# A nanobody at a strand edge of a Sneathiella UPF0235 protein

The target, UPF0235 protein GQF03_13670 from Sneathiella: MTLPIRKSDDGVLLDIRLSPNAAQNRIETIFIDGEGRPRLKVKVTAVPEKGKANGALVKLLSKSIKHARGSFDIIAGKLDRNKTVLVKGDPSETEAELKLWLEQF

The starting nanobody: QVQLQESGGGLVQAGGSLRLSCAASGSFLHIYETDWDRQAPGKQRELVATIDSRGNTEYADSVKGRFTISRDNAKNTVYLQMNSLKPEDTAVYYCNALIKVERNLQYEYWGQGTQVTVSS

Co-folded model of the target and the binder:
Amino acid sequence: MTLPIRKSDDGVLLDIRLSPNAAQNRIETIFIDGEGRPRLKVKVTAVPEKGKANGALVKLLSKSIKHARGSFDIIAGKLDRNKTVLVKGDPSETEAELKLWLEQF
Amino acid sequence: QVQLQESGGGLVQAGGSLRLSCAASGSFLHIYETDWDRQAPGKQRELVATIDSRGNTEYADSVKGRFTISRDNAKNTVYLQMNSLKPEDTAVYYCNALIKVERNLQYEYWGQGTQVTVSS
């Protein structure tokens, strides 16, 4: 299993590596980090300060997955480039949806 | 078995230049992306520059126009040319690479870091 997702009671957790100050907002690829954890690499143009990069991340995920922004919570790593995002919904339905969505990267 | 080795750090006066190297060891490497990060004491690690497999580059605003990232594919080496250095550039510089060693999966590797000290 190489996907950066796992089910939770409230939906699915998505593990992210966020790169701020990028030239474009872009969801890049899945990789395995140095501790063996799969992560989705995401680039945003926004600066890291004052939650701007976090807001840009949620906006980009919302547009790509086609869920309302309120469906996404950053539950870990708010001040870190390594983040965990909760995608709210039925855990099994959301996991199936995200597995298909991740195939494009 | 893949290792990243940074080199080229040191002590330099403000206005000076340094070139950092990040060499990847190993056979049959496909490097998806290489980043240079830096970390000053007591500060968070920040992204400095990126070069992807197609040669596209990105830079932090604080270094644009002064730093240039480049790659020599034959040597599996990425360079960071740092010109017009300032005391605020003082940090440990780390390379980070996403490398596809086998199959379709990228793995992250980090170097140990190289110290850059810019005196006023």

The site centres on the target's Phe31 and Ile32, where the nanobody's CDR3 forms backbone hydrogen bonds with a strand. Around it, acidic nanobody residues meet target Arg17, Lys41, Lys43 and Arg81, while CDR1 reaches target Glu28 and Thr29. Numbering runs sequentially along each chain, with no antibody scheme.

All structures and binding effects described here are computed, not measured. Each mutant is built on the reference, the best design so far, and compared with it. Substitutions are always in the nanobody.

## CDR3 along the target strand

Glu108→Tyr replaces a residue that forms a salt bridge with target Arg17, rests against target Phe31 and Asp33, and hydrogen-bonds to the backbone of target Ile32 and Gly34. All told, the mutant is predicted to bind far more weakly. No reliable binding arrangement emerges, plausibly because a bulky neutral ring cannot reproduce this polar network.

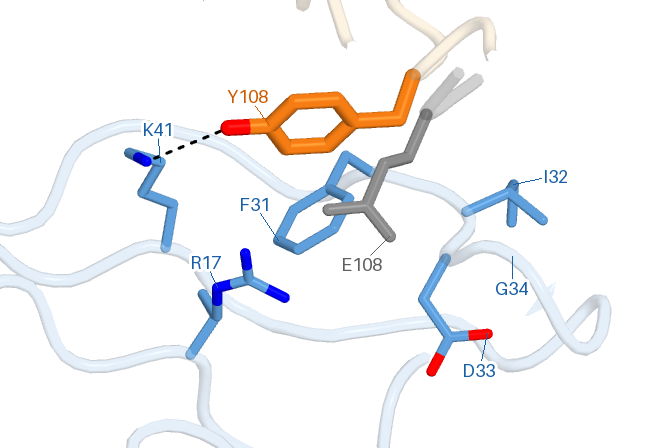
Glu108→Tyr near target Arg17, Phe31 and Gly34, with the old side chain gray, the new one orange and target residues blue. These views use one predicted model apiece and draw its polar contacts as dashes; the description keeps to bonds found in a majority of the models.

Glu102→Ser + Tyr107→Arg alters one residue with no lasting target contact and another, Tyr107, that lies against target Ile32. Binding-wise, the mutant is predicted to be impaired. Arg107 keeps that contact, but nanobody Leu105 leaves target Ile32 and nanobody Tyr32 loses its hydrogen bond to target Glu28. New salt bridges elsewhere apparently do not compensate, and neither substitution can be blamed alone.

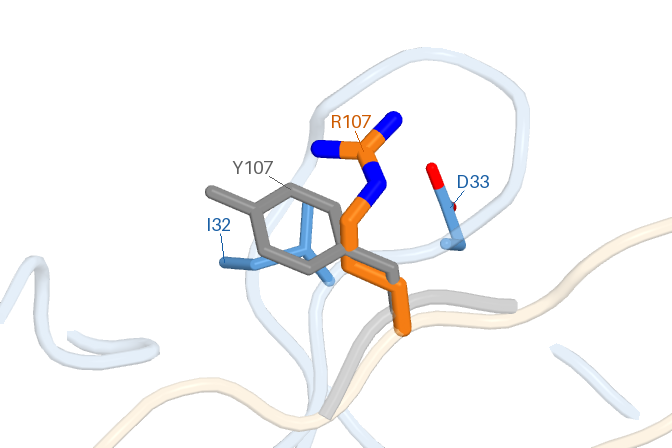
Tyr107→Arg beside target Ile32 and Asp33.

Leu98→Asn changes a side chain resting on target Phe31. The mutant's predicted grip is looser than before. Asn98 still reaches the ring, but a polar amide probably suits it less well, and nanobody Tyr32 disengages from target Glu28 and Thr29.

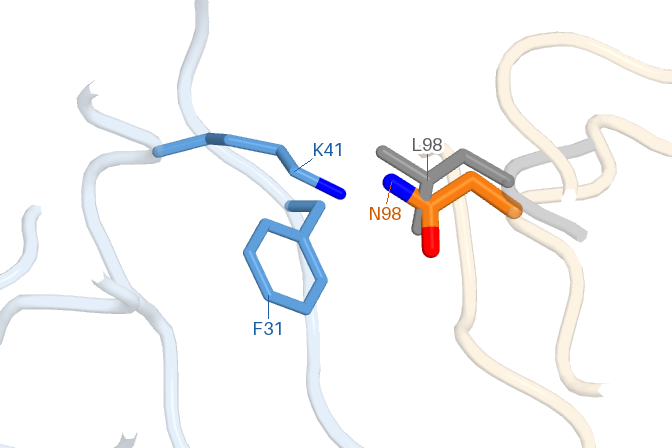
Leu98→Asn with target Phe31 and Lys41.

Leu98→Val + Tyr107→Phe trims residues that touch target Phe31 and Ile32, respectively. In terms of predicted binding, this is a step backward. Both contacts persist and salt bridges form elsewhere, but nanobody Leu105 loses target Ile32. Thinner coverage of the nonpolar patch may be the cost.

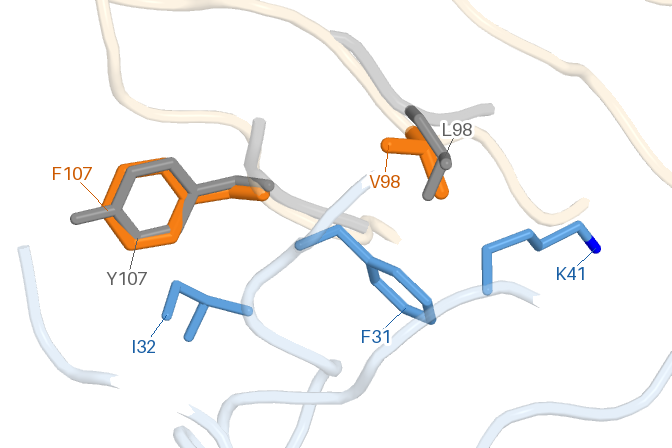
Leu98→Val + Tyr107→Phe with target Phe31, Ile32 and Lys41.

Tyr107→Asp puts an acid in place of the ring against target Ile32. All told, the mutant is expected to bind much more weakly. The model finds no dependable placement for it. A short, charged side chain is probably poor cover for isoleucine.

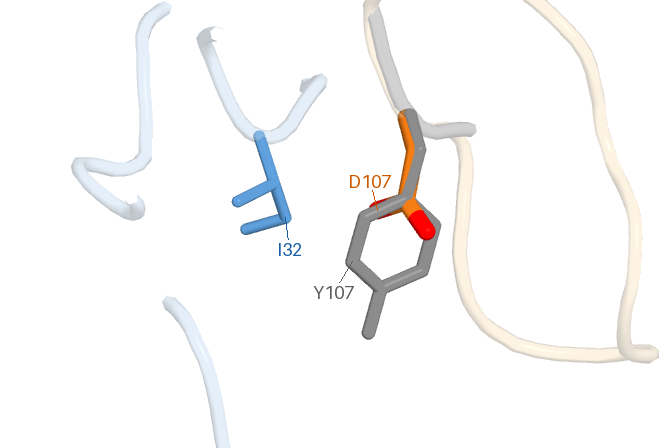
Tyr107→Asp beside target Ile32.

## CDR2 and the CDR3 side chains

Glu58→Asn + Glu108→Asp changes the nanobody's partners for target Lys43 and Arg17; Glu58 also touches target Ala22. Computed binding is severely impaired. Asn58 lies against target Asn21 and Ala22 without the salt bridge, although nanobody Asp52 picks up target Lys43. Asp108 retains target Arg17 but misses the Gly34 backbone, and nanobody Tyr32 loses its contacts. The shorter reach at 108 may matter, though this pair does not isolate it.

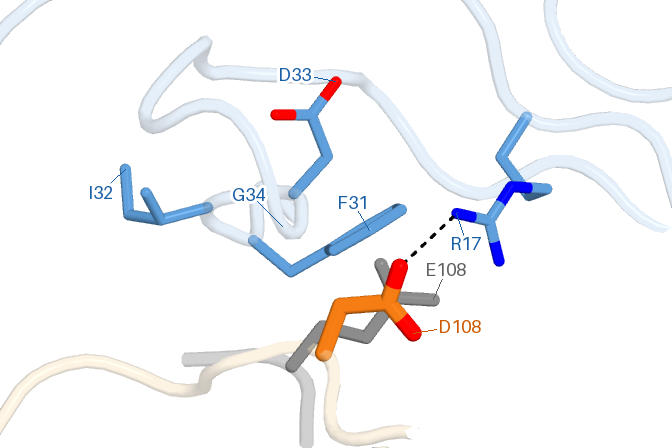
Glu108→Asp with target Arg17, Phe31 and Gly34.

Tyr107→Trp enlarges the ring against target Ile32. The modelled grip is looser than the reference's. Trp107 adds contact with target Gly36, while nanobody Tyr32 lets go of target Glu28 and Thr29. The extra bulk may shift the nanobody at CDR1's expense.

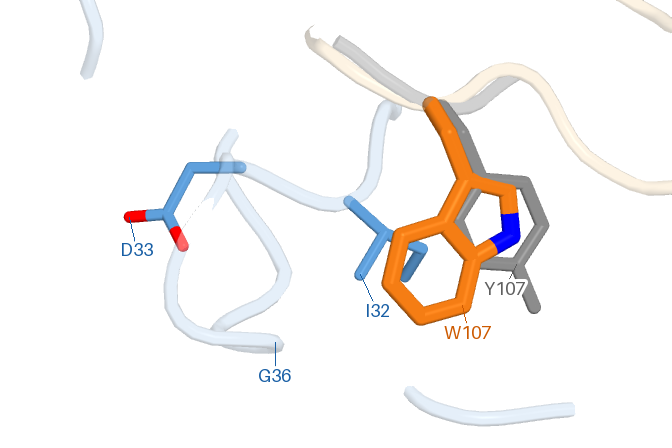
Tyr107→Trp with target Ile32, Asp33 and Gly36.

Gln106→Lys + Tyr107→Arg changes that same ring and its neighbour, which hydrogen-bonds to target Thr29, touches target Phe31 and pairs backbones with target Ile32. In terms of predicted binding, this is an improvement, and it becomes the reference. Lys106 keeps those interactions and also nestles against target Thr29. Arg107 stays on target Ile32, though nanobody Leu105 leaves it. Long aliphatic stems may supply packing while leaving the charges exposed. Since Arg107 also appeared in a mutant predicted to be weaker, the credit belongs to the pair.

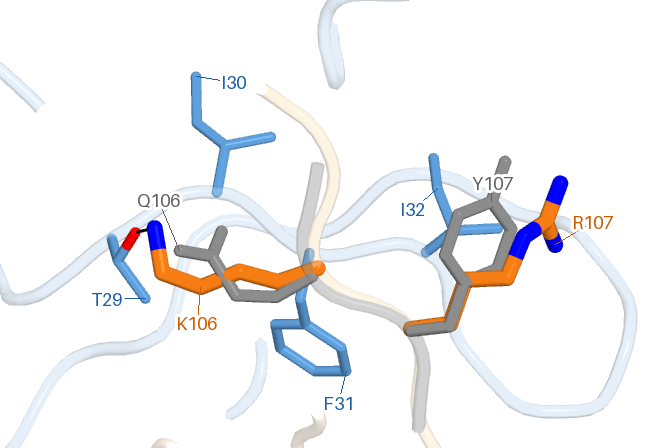
Gln106→Lys + Tyr107→Arg along target Thr29, Phe31 and Ile32.

## CDR1 and the ends of CDR3

Tyr32→Ile + Glu33→Asp alters CDR1, where Tyr32 hydrogen-bonds to target Glu28 and touches target Thr29, and Glu33 bridges target Lys41 and Lys43 while sitting near the like-charged Glu28. All told, the mutant is predicted to bind more weakly. The new isoleucine makes no lasting contact, and the new aspartate holds only target Lys41, leaving Lys43 to nanobody Asp52. Both replacements probably lack reach.

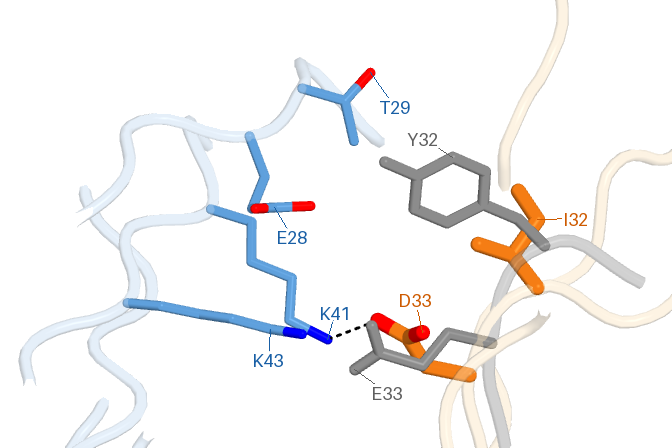
Tyr32→Ile + Glu33→Asp with target Glu28, Thr29, Lys41 and Lys43.

His30→Gly + Leu98→Ile removes a side chain with no lasting target contact and reshapes one that, in the current reference, touches target Phe31 and Lys41. Binding-wise, the mutant is predicted to be improved, and both substitutions are carried forward. The contacts are unchanged and do not explain the gain. Isoleucine may fit better, or glycine may relax CDR1.

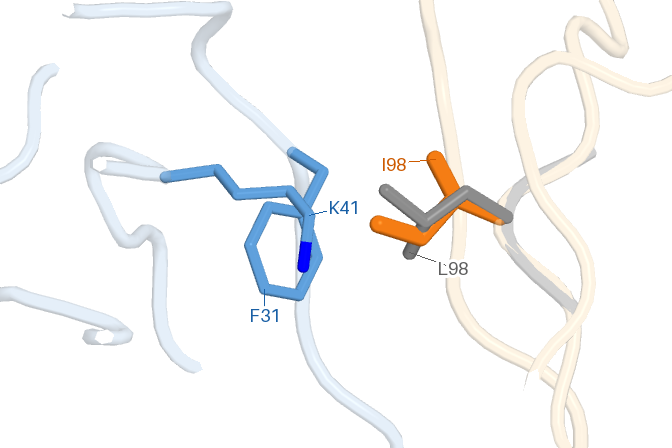
Leu98→Ile against target Phe31 and Lys41.

Glu33→Asp + Lys106→Ser shortens both the acid bridging target Lys41 and Lys43 and the side chain lying across target Thr29 and Phe31. The expected grip is looser than before. The aspartate keeps its salt bridges here, and Ser106 keeps target Phe31 and the backbone pairing but loses target Thr29. Nanobody Glu58 also parts from target Lys43. Lost reach at 106 is one plausible contributor.

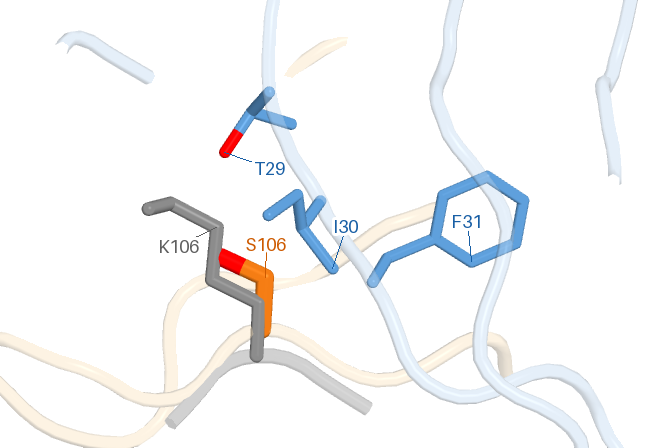
Lys106→Ser beside target Thr29, Ile30 and Phe31.

Asn96→Ser + Ile98→Phe changes a residue that grazes target Arg17 and one that rests on target Phe31 and Lys41. In terms of computed binding, this is a step backward. Ser96 makes no lasting contact, while Phe98 retains both partners. The ring may be too large, but the contacts do not settle the cause.

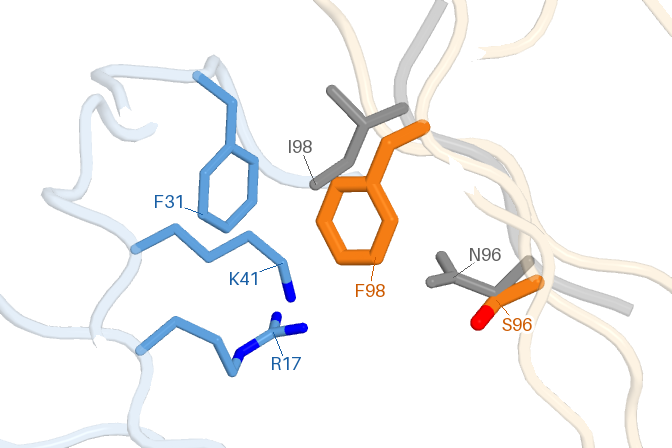
Asn96→Ser + Ile98→Phe with target Arg17, Phe31 and Lys41.

Glu108→Ile removes the carboxylate that engages target Arg17 and the Gly34 backbone. All told, the mutant is predicted to bind more weakly. Ile108 keeps the backbone pairing and touches target Arg17, Phe31 and Asp33, but the salt bridge and the bond to Gly34 vanish. Packing alone seems unable to replace them.

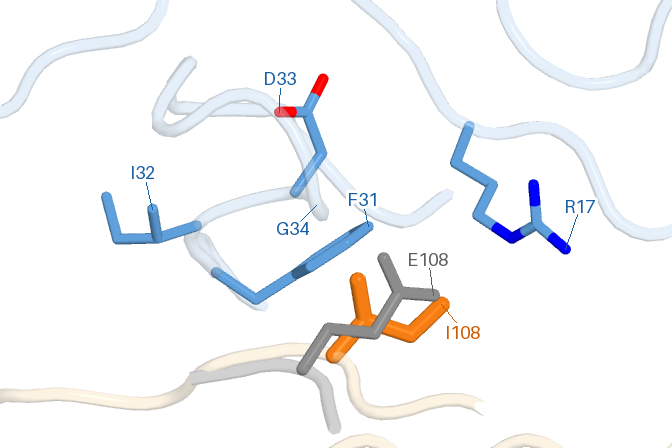
Glu108→Ile with target Arg17, Phe31, Asp33 and Gly34.

## The CDR2 and CDR1 flanks

Glu58→Arg + Tyr59→Gln alters CDR2. In the reference, Glu58 touches target Ala22, hydrogen-bonds to the target's Ala23 backbone and bridges target Lys43, while Tyr59 brushes target Asn21. Predicted binding is essentially unchanged, and the reference stays. Arg58 lies against target Asn21 and Ala22 and bonds to the Asn21 backbone; Gln59 makes no lasting contact. Tolerance of a charge reversal suggests that the salt bridge at 58 is dispensable.

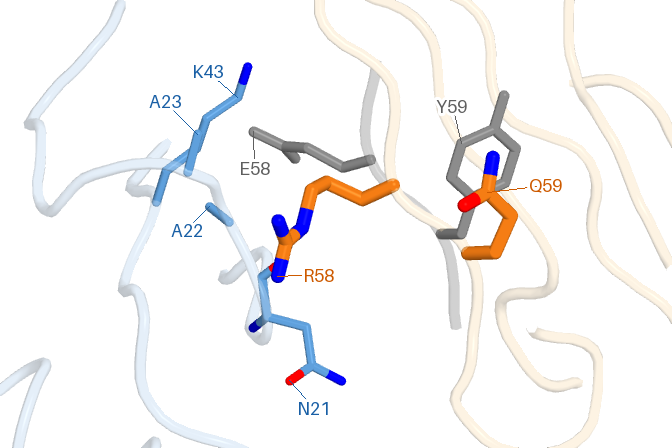
Glu58→Arg + Tyr59→Gln near target Asn21, Ala22, Ala23 and Lys43.

Tyr32→Lys replaces the ring that hydrogen-bonds to target Glu28 and leans on target Thr29. The modelled grip is far looser than before. Despite its complementary charge, the lysine finds no stable partner, and nanobody Glu58 loses target Lys43. Tyrosine's rigid ring probably positions its hydroxyl in a way a flexible amine cannot match.

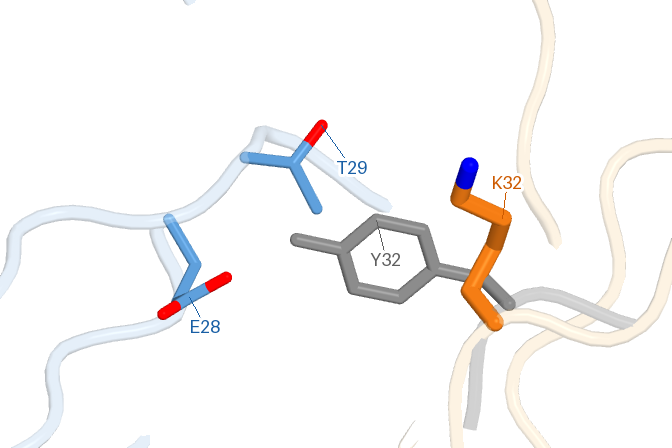
Tyr32→Lys with target Glu28 and Thr29.

Glu58→Ser cuts back the side chain that meets target Ala22, Ala23 and Lys43. In terms of predicted binding, this is an improvement, and it becomes the reference. Ser58 only skims target Asn21 and Ala22, so its contacts do not explain the gain. Burying a glutamate here may cost more than its bonds repay, particularly as nanobody Glu33 and Asp52 both engage target Lys43 in the resulting model.

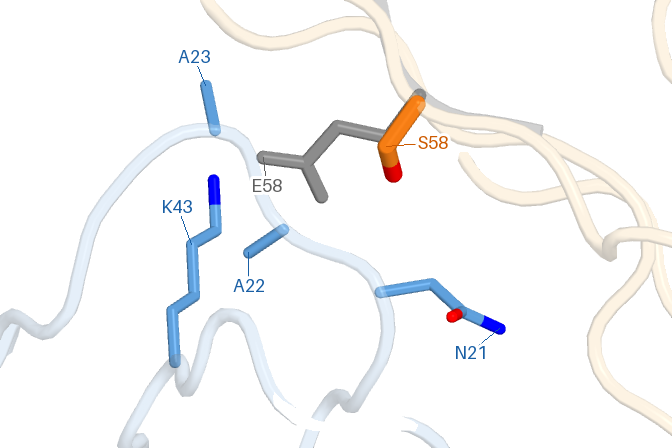
Glu58→Ser near target Asn21, Ala22, Ala23 and Lys43.

## The assembled interface

The best design overall carries His30→Gly + Glu58→Ser + Leu98→Ile + Gln106→Lys + Tyr107→Arg. It is predicted to bind far better than the starting nanobody, and its interface is modelled with confidence.

Its sequence: QVQLQESGGGLVQAGGSLRLSCAASGSFLGIYETDWDRQAPGKQRELVATIDSRGNTSYADSVKGRFTISRDNAKNTVYLQMNSLKPEDTAVYYCNAIIKVERNLKREYWGQGTQVTVSS

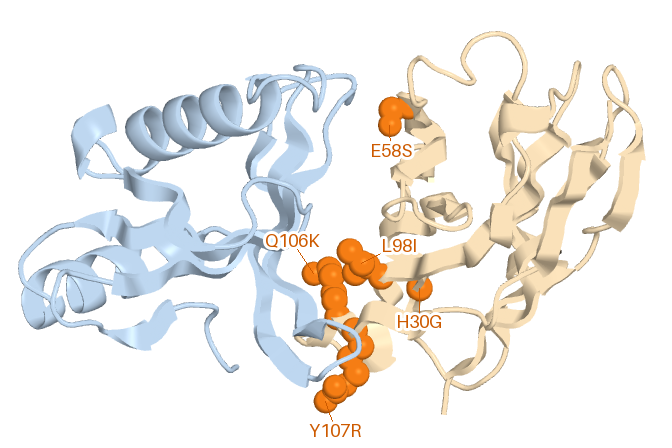
The whole final complex, with the target pale blue, the nanobody pale orange and side chains that differ from the start as orange spheres.

## What the site asks of a binder

The predictions favor a CDR3 that pairs its backbone with target Ile32 at nanobody positions 106 and 108. Glutamate suits 108, where it reaches both target Arg17 and the Gly34 backbone. The long-stemmed Lys106 and Arg107 together cover target Thr29, Phe31 and Ile32. A medium-sized aliphatic residue suits 98, with isoleucine favored in the company of Gly30.

In CDR1, the predictions favor tyrosine at 32 for target Glu28 and Thr29, and retain glutamate at 33 for target Lys41 and Lys43. A small serine is preferred at 58.

The models argue against tyrosine or isoleucine at 108, aspartate or tryptophan at 107, asparagine at 98 and lysine at 32. Shortening 33, 106 or 108 also looks unfavorable, though each was tested only in combination. Extra salt bridges alone are a poor guide, since several mutants gain them and still lose predicted affinity.